# Substitutions in a nanobody against a Bifidobacteriaceae antitoxin domain protein

The target is the antitoxin component domain protein of a toxin-antitoxin system from Bifidobacteriaceae.

Target sequence: MSKSNKTNDMVHVAAIRKYLRTAEKFITNVNFDEFTQDEEKQYAVAHAIEQAGENVKKLSTSFRKNVNNVEWREIAGMRDCIVHNYEGIDLEILYFSVKQDSKKVIEILTEYIDKNKEFYNDDLVDFTRVNKPID

Starting nanobody, numbered sequentially along the chain: QVQLQESGGGLVQPGGSLRLSCAASGDIRSIIVDGWYRQSPGKQRELVATISPFLSGNHVYSVKGRFTISRENAKNAWYLQMNSLKPEDTGVYYCHALLRGGPSSWGQGTQVTVSS

A model of the two together, with the target as the first chain:
Amino acid sequence: MSKSNKTNDMVHVAAIRKYLRTAEKFITNVNFDEFTQDEEKQYAVAHAIEQAGENVKKLSTSFRKNVNNVEWREIAGMRDCIVHNYEGIDLEILYFSVKQDSKKVIEILTEYIDKNKEFYNDDLVDFTRVNKPID
Amino acid sequence: QVQLQESGGGLVQPGGSLRLSCAASGDIRSIIVDGWYRQSPGKQRELVATISPFLSGNHVYSVKGRFTISRENAKNAWYLQMNSLKPEDTGVYYCHALLRGGPSSWGQGTQVTVSS
């Protein structure tokens, strides 16, 4: 695997982990009944999962084959479902996927980042610099 | 575009077991998440179990610890093993598939009755 592939994969790995952490944060101490009553959290979680799935689509084939304990196809598929047909996604599936599974995926991605630290830097997840005007 | 067919429901005594089956046909590759729901009398349909949409292998989620979902990819089928059944588990059980390009697909439902 070339250095270029690992550098590019790291950009998307870092983003996926950030968005999954964001989704998990939105439902921290939120039970399912509360989630169904809170449209803001529903949209926020759906958007975070959409963004994670968008980044999954940009991971190299080699990366996805080497890290094969995550269902990359299904995560990307949830993004497609949200973008084209939000009505087709069940709130239970959205909530329990995050509540049950996101922590373990975050751990897998964290282990990958730790083993490949030379390709990681904090700028990969710092979007505030990109969006601020230069005065 | 995906057809789902449940089987395995029936009458069972408290403490007994049942195994429900869901066979999928059609555009199998569009399935993103597999699961089981149930609807008890007078209640809304609720999630019972789903196979992890994020994790490979035997990473499954079940709302009831007595119930286990599993998948047999060679047959395009998934199963719900229900153990230590109680009268409160009585209801109609539906298999469910979330599809990439469209609304969810549902089976017709299979009745489970737990009664002495």

All structures and effects on binding described here are computed, so they are plausible estimates rather than measurements.

Mutant 1. With Ser56→Asn in CDR2 and Leu99→Phe in CDR3, the nanobody scores below the starting design, which is the first incumbent. Ser56 lies against a target loop, hydrogen bonding to Glu71 and to the backbones of Asn68 and Asn69, while Leu99 only grazes target Cys81. The mutant has no reliably predicted pose, so its contacts are unknown. Both new side chains are larger, and either could crowd its site.

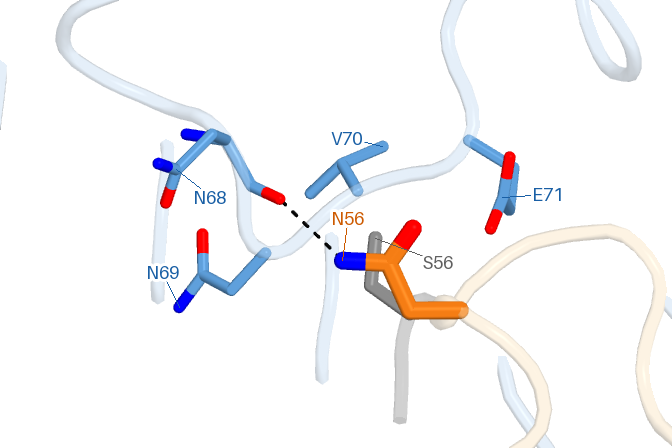
Ser56→Asn beside target Asn68, Asn69, Val70 and Glu71, with the old side chain gray, the new one orange and target residues blue. The close-ups each come from a single predicted structure, whose polar contacts are dashed; only those that persist from model to model count as bonds in the text.

Mutant 2. Leu55→Gln in CDR2 is paired with His96→Trp in CDR3, and computed binding goes down. In the incumbent, Leu55 rests on Asp101, Lys104 and Val105 of a target helix, and His96 hardly reaches target Ile93. The new complex is too uncertain to inspect. A polar amide may be a poor partner for valine and the hydrocarbon stem of lysine, although the bulky tryptophan could also be responsible.

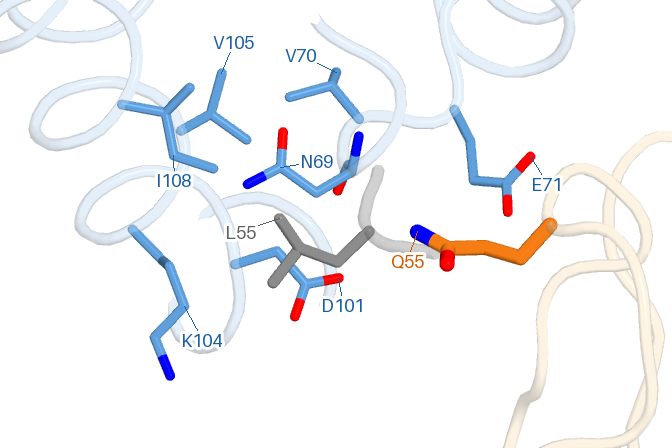
Leu55→Gln, laid onto the incumbent's pose, near target Asp101, Lys104 and Val105.

Mutant 3. The CDR1 substitutions Ile32→Arg and Val33→Ile are together predicted to be harmful. Ile32 fits against target Glu74 and Gly77, and Val33 against target Ile93. Arginine might seem a natural partner for the glutamate, but no dependable pose emerges to support such a pairing. Glycine leaves a shallow patch on a helix, which may suit a compact hydrophobic side chain better than a long charged one.

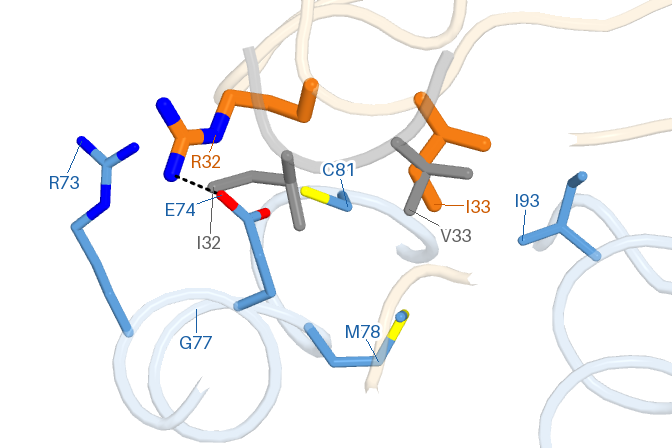
Ile32→Arg and Val33→Ile with target Glu74, Gly77, Met78, Cys81 and Ile93.

Mutant 4. Combining Ser56→Gln with His96→Arg gives a design that is inferior by the score. The serine that hydrogen bonds to the target's Asn68 to Glu71 loop becomes a longer amide, and a positive charge replaces the histidine near target Ile93. The mutant cannot be placed with confidence. Both amides tried at position 56 accompany a loss, which hints at limited room, but neither is tested alone.

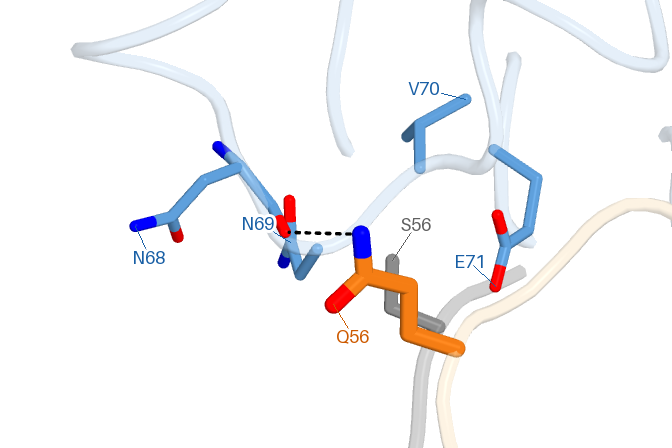
Ser56→Gln beside target Asn68, Asn69, Val70 and Glu71.

Mutant 5. With Pro53→Val in CDR2 and Leu98→Phe in CDR3, predicted binding is reduced. Pro53 sits against target Met78 and Ser97, and Leu98 against target Cys81 and Ile93. The replacements are also hydrophobic, yet the mutant finds no convincing position on the target. Shape may therefore matter, since valine removes the ring that restrains the loop and phenylalanine puts a broad, flat group in place of a branched one.

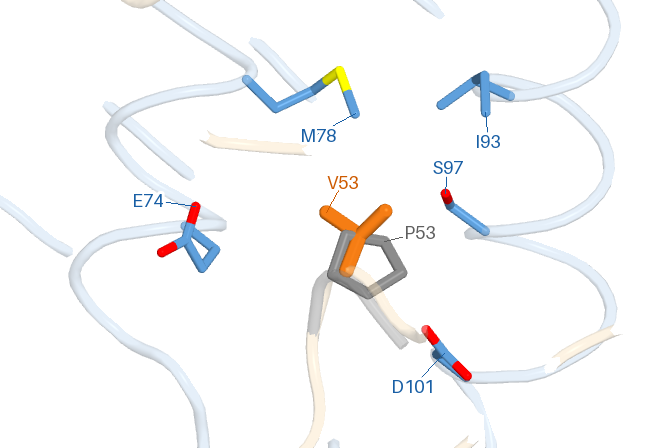
Pro53→Val among target Glu74, Met78, Ile93, Ser97 and Asp101.

Mutant 6. Ser30→Ala in CDR1 is made with Ser56→Pro, and computed binding goes up sharply. Ser30 only brushes target Arg73, and Ala30 has no lasting contact. Pro56 gives up the serine's hydrogen bonds and instead lies along target Asn69, Val70 and Glu71. Elsewhere, binder Thr50 gains packing on target Ile93 and binder Phe54 on target Val98 and Ser102, while binder Tyr61 leaves target Phe96 and Gln100. Proline plausibly stiffens CDR2 in a shape that seats Phe54 well, though the two substitutions are not separated. Both pass into the new incumbent.

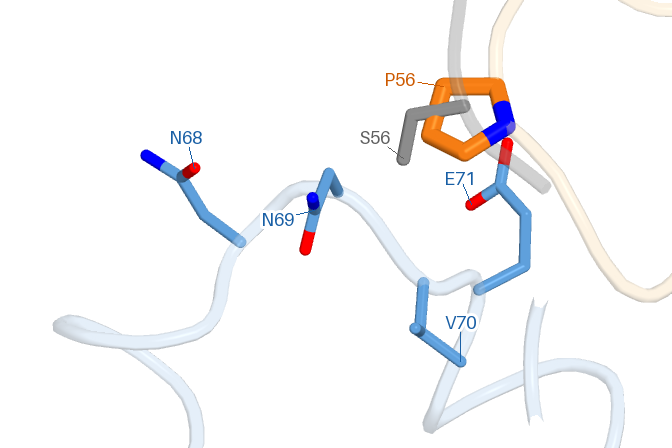
Ser56→Pro beside target Asn68, Asn69, Val70 and Glu71.

Mutant 7. A design carrying Pro53→Tyr and Leu98→Ile scores far below the incumbent. Before the change, Pro53 contacts target Met78 and Ser97, and Leu98 contacts target Cys81; afterward there is no trustworthy pose. Tyrosine may be too large for the proline's niche, and isoleucine branches closer to the backbone than leucine does. As in mutant 5, the two positions change together, so the loss cannot be assigned to either.

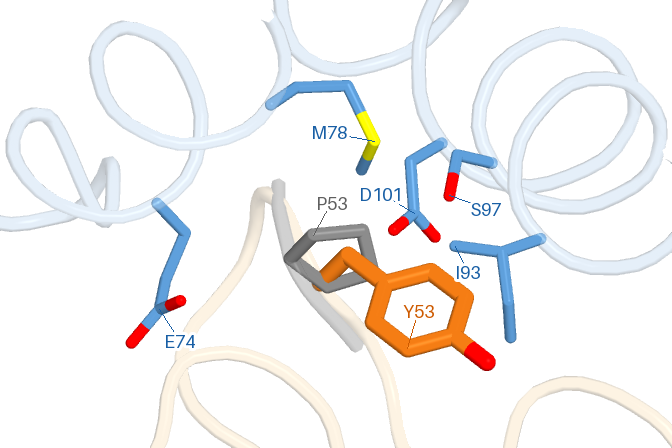
Pro53→Tyr among target Glu74, Met78, Ile93, Ser97 and Asp101.

Mutant 8. Thr50→Ser and Ser52→Arg, both in CDR2, are predicted to be very harmful as a pair. Without the threonine's methyl group, position 50 loses its contact with target Ile93. Arg52 replaces the serine's hydrogen bond to target Asp101 with packing and a salt bridge. However, binder Phe54 loses target Val98, Ser102 and Val105 while gaining Met78. The likely lesson is that a new charge pair may not repay the disturbance of nearby hydrophobic packing.

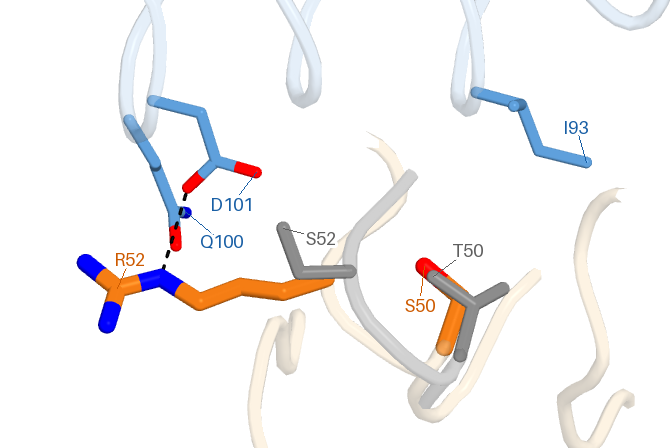
Ser52→Arg and Thr50→Ser with target Ile93, Gln100 and Asp101.

Mutant 9. When Phe54→Trp accompanies the reversion Pro56→Ser, predicted binding is greatly reduced. Phe54 occupies a pocket lined by target Ile75, Ser97, Val98, Asp101, Ser102 and Val105, and its backbone hydrogen bonds to that of target Glu71. The mutant's placement is unresolved. Tryptophan may overfill the pocket, but removing the proline that lies on the target's Asn69 to Glu71 loop could also account for the loss.

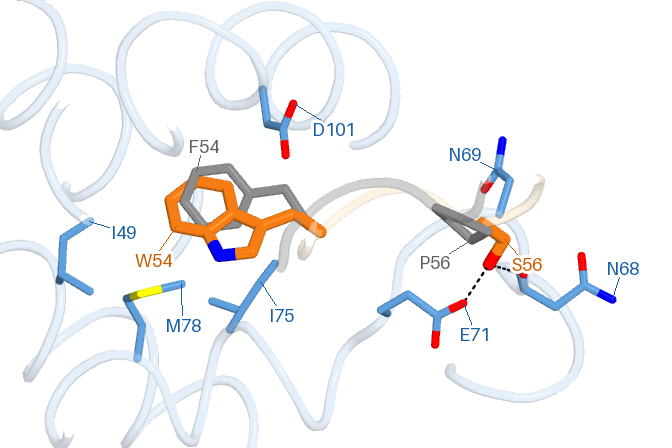
Phe54→Trp and Pro56→Ser with target Ile49, Asn69, Glu71, Ile75, Met78 and Asp101.

Mutant 10. With Val33→Ala and Thr50→Val, the nanobody is superior by the score. Position 33 touches target Ile93 only lightly, both before and after. Val50 packs on that isoleucine as threonine does, but with a methyl in place of the hydroxyl, which should suit a nonpolar partner. Binder Ile32 also gains contact with target Met78, perhaps because its smaller neighbor lets CDR1 settle. Both substitutions are carried forward.

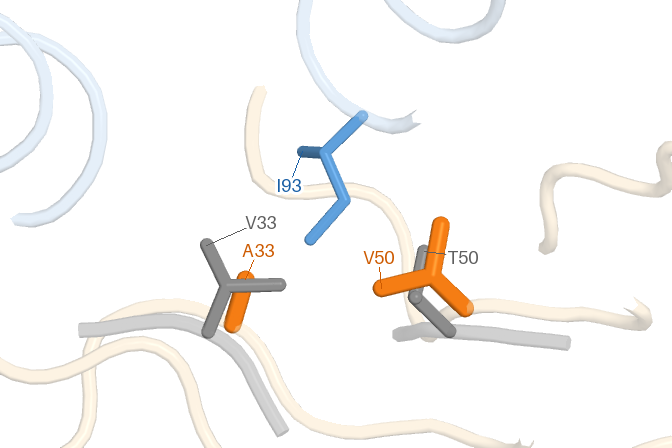
Thr50→Val and Val33→Ala beside target Ile93.

Mutant 11. The single CDR3 substitution Arg100→Tyr sends computed binding down steeply. Arg100 packs against target Asp80 and forms a salt bridge with it, despite lying near the like charge of target Arg73. Tyrosine would remove that repulsion but cannot supply the ion pair, and no reliable pose is found with it. The attraction to the aspartate appears to outweigh the cost of the nearby positive charge.

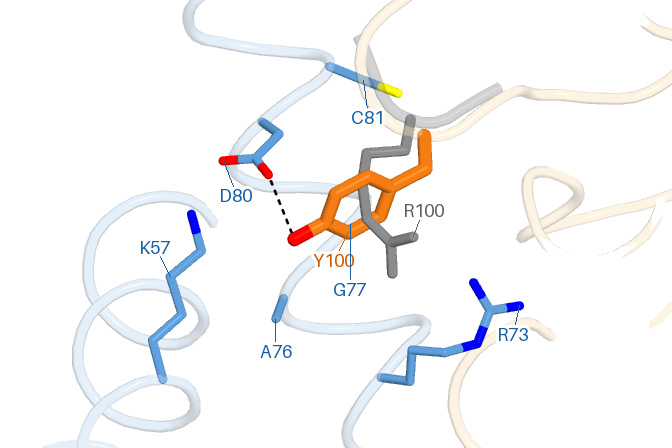
Arg100→Tyr near target Lys57, Arg73, Gly77 and Asp80.

Mutant 12. Asp34→Pro in CDR1, made alone, is predicted to be helpful. Neither residue keeps a contact with the target, so the effect seems indirect. The backbone of binder Ala33 gains a hydrogen bond to target Glu74. Target Gln100 gains a hydrogen bond to the backbone of binder His59 and packing from binder Val60, while binder Phe54 loses target Ser102. Proline may hold the neighboring backbone in a useful shape, or removing the negative charge may help. This mutant becomes the incumbent.

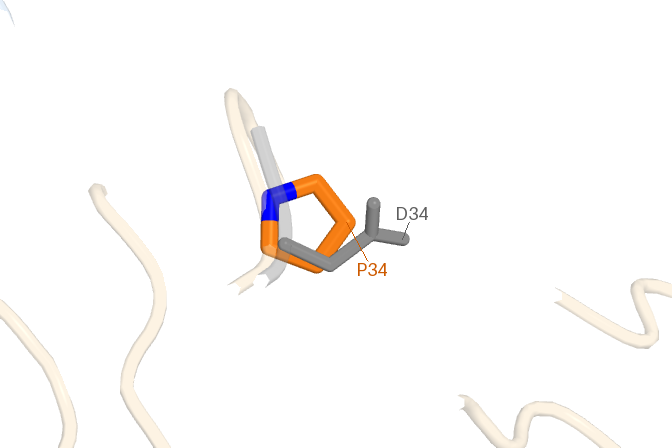
Asp34→Pro, with no target residue close enough to be drawn.

Mutant 13. The double reversion Pro34→Asp and Pro56→Ser scores far below the incumbent. Asp34 makes no steady contact, and Ser56 recovers its hydrogen bonds to target Asn68, Asn69 and Glu71. Binder Tyr61 returns to target Phe96 and Gln100, but the hydrogen bonds from binder Ala33 to target Glu74 and from binder Asn58 to target Asp101 disappear, as does packing of binder Leu47 on target Ile93. The two prolines seem to be worth more than the serine's polar contacts, probably through control of backbone shape.

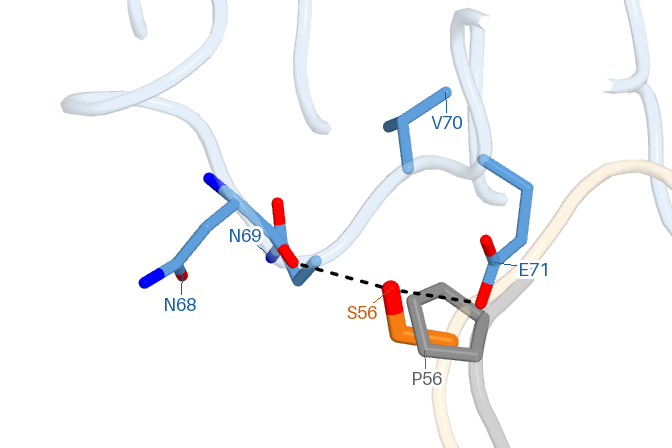
Pro56→Ser beside target Asn68, Asn69, Val70 and Glu71.

Mutant 14. Ile32→Leu with Leu98→Phe is markedly inferior by the score. Ile32 spans target Glu74, Gly77, Met78 and Cys81, whereas its isomer leucine keeps only Glu74 and Gly77. Phe98 retains the target partners of Leu98, namely Cys81, Asp90 and Ile93. Binder Phe54 regains target Ser102, but binder Ala33 loses target Ile93, and binder His59 and Val60 lose target Gln100. The altered branching at position 32 is a plausible cause, although the larger ring at 98 may also shift the nanobody.

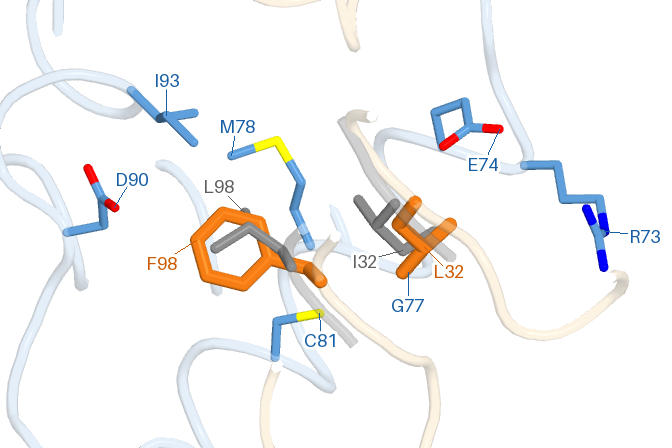
Ile32→Leu and Leu98→Phe with target Glu74, Gly77, Met78, Cys81, Asp90 and Ile93.

Mutant 15. With Ser52→Arg and Phe54→Leu, predicted binding is much reduced. Arg52 again trades a hydrogen bond to target Asp101 for a salt bridge. Leu54 keeps the backbone bond to target Glu71 and picks up Ser102, but no longer reaches Val98 or Val105. Binder Leu47 loses target Ile93 and Phe96, and binder Pro53 loses target Ser97, though binder Tyr61 gains Phe96. Both Arg52 mutants thus lose the same valine contacts, suggesting that filling this pocket matters more than the salt bridge.

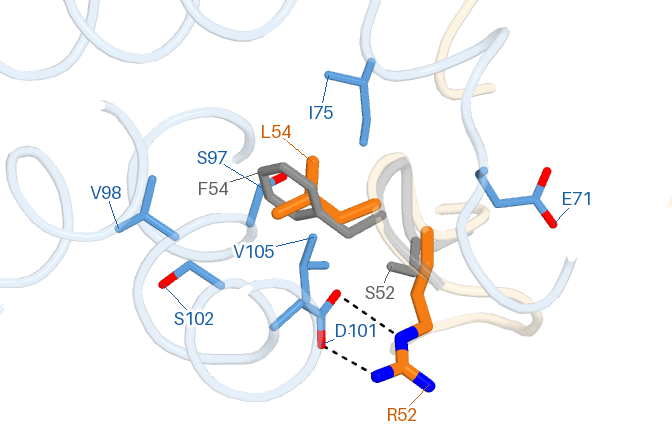
Phe54→Leu and Ser52→Arg with target Glu71, Ile75, Val98, Asp101 and Val105.

Mutant 16. On its own, Leu55→His is predicted to be very harmful. Leucine covers target Asp101, Lys104 and Val105, but histidine holds only Lys104. The backbone bonds from binder Phe54 to target Glu71 and from binder Ala33 to target Glu74 are lost, along with packing of binder Leu47 on target Phe96. New contacts from binder Pro53 to target Glu74 and from binder Tyr61 to target Asp101 do not compensate. The site appears to prefer an aliphatic side chain to a polar one, consistent with the glutamine of mutant 2.

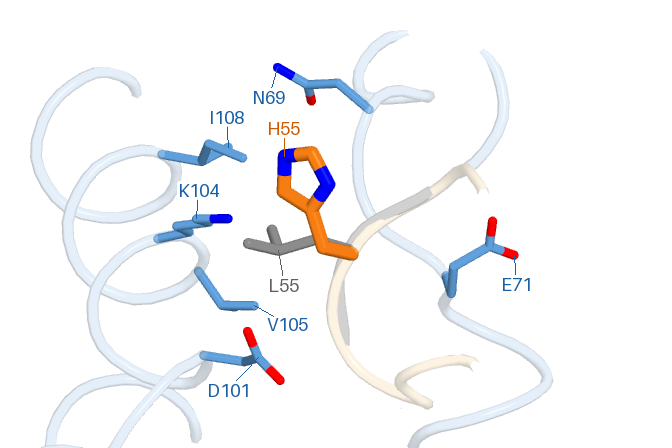
Leu55→His near target Asp101, Lys104, Val105 and Ile108.

Mutant 17. Pro53→Asn is made alone, and computed binding goes down a long way. Asparagine hydrogen bonds to target Ser97 but gives up the proline's packing on Met78 and Ser97. Binder Val50 regains contact with target Ile93, yet binder Ile32, Leu47 and Asn58 lose their respective contacts with target Met78, Phe96 and Asp101. Considered with the valine and tyrosine mutants, this result suggests that position 53 needs the compact, rigid ring of proline.

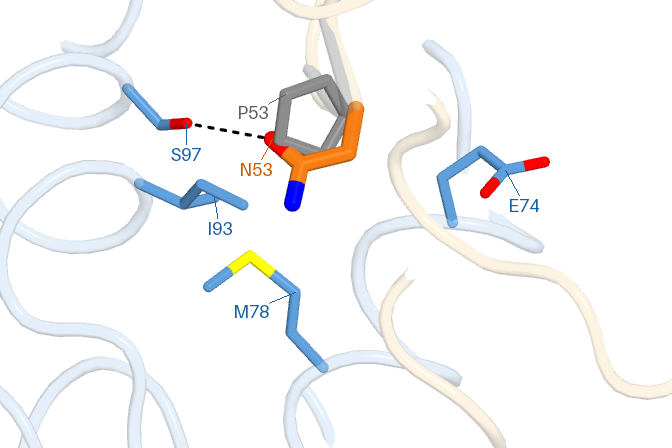
Pro53→Asn among target Glu74, Met78, Ile93 and Ser97.

The best design overall is mutant 12, which carries Ser30→Ala, Val33→Ala, Asp34→Pro, Thr50→Val and Ser56→Pro. It scores far above the starting nanobody, and its interface is predicted with confidence.

Final sequence: QVQLQESGGGLVQPGGSLRLSCAASGDIRAIIAPGWYRQSPGKQRELVAVISPFLPGNHVYSVKGRFTISRENAKNAWYLQMNSLKPEDTGVYYCHALLRGGPSSWGQGTQVTVSS

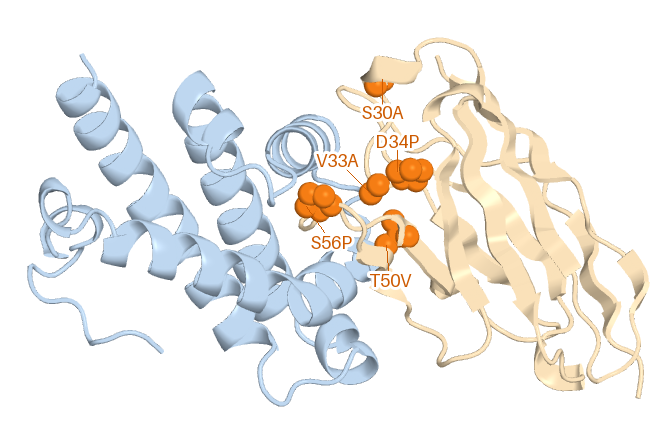
The whole final complex, with the target pale blue, the binder pale orange and the side chains that differ from the start as orange spheres.

Against this target, the predictions favor a rigid, largely hydrophobic CDR2. Binder Pro53 lies on target Met78 and Ser97, Phe54 fills the pocket around target Ile75, Val98 and Val105, Leu55 covers target Lys104 and Val105, and Pro56 follows the target's Asn69 to Glu71 loop. Small polar side chains, the binder's Ser52 and Asn58, supply the hydrogen bonds to target Asp101.

Outside CDR2, they favor isoleucine at binder position 32 along the target helix from Glu74 to Cys81, leucine at 98 against target Cys81 and Ile93, and arginine at 100 to pair with target Asp80. Proline at 34 helps without a steady contact of its own, while alanine at 33 is supported only in combination with valine at 50. The binder's framework completes the interface, with Tyr37 bonding to target Asp90 and with Leu47 and Val60 resting on target Phe96.

The predictions disfavor polar replacements at binder positions 53 and 55 and loss of the charge at 100. On the weaker evidence of paired substitutions, they also disfavor arginine at 52, amides at 56, bulkier residues at 96, and changes of size or branching at 32, 54 and 98. A new hydrogen bond or salt bridge is not expected to improve binding here if it comes at the cost of close packing.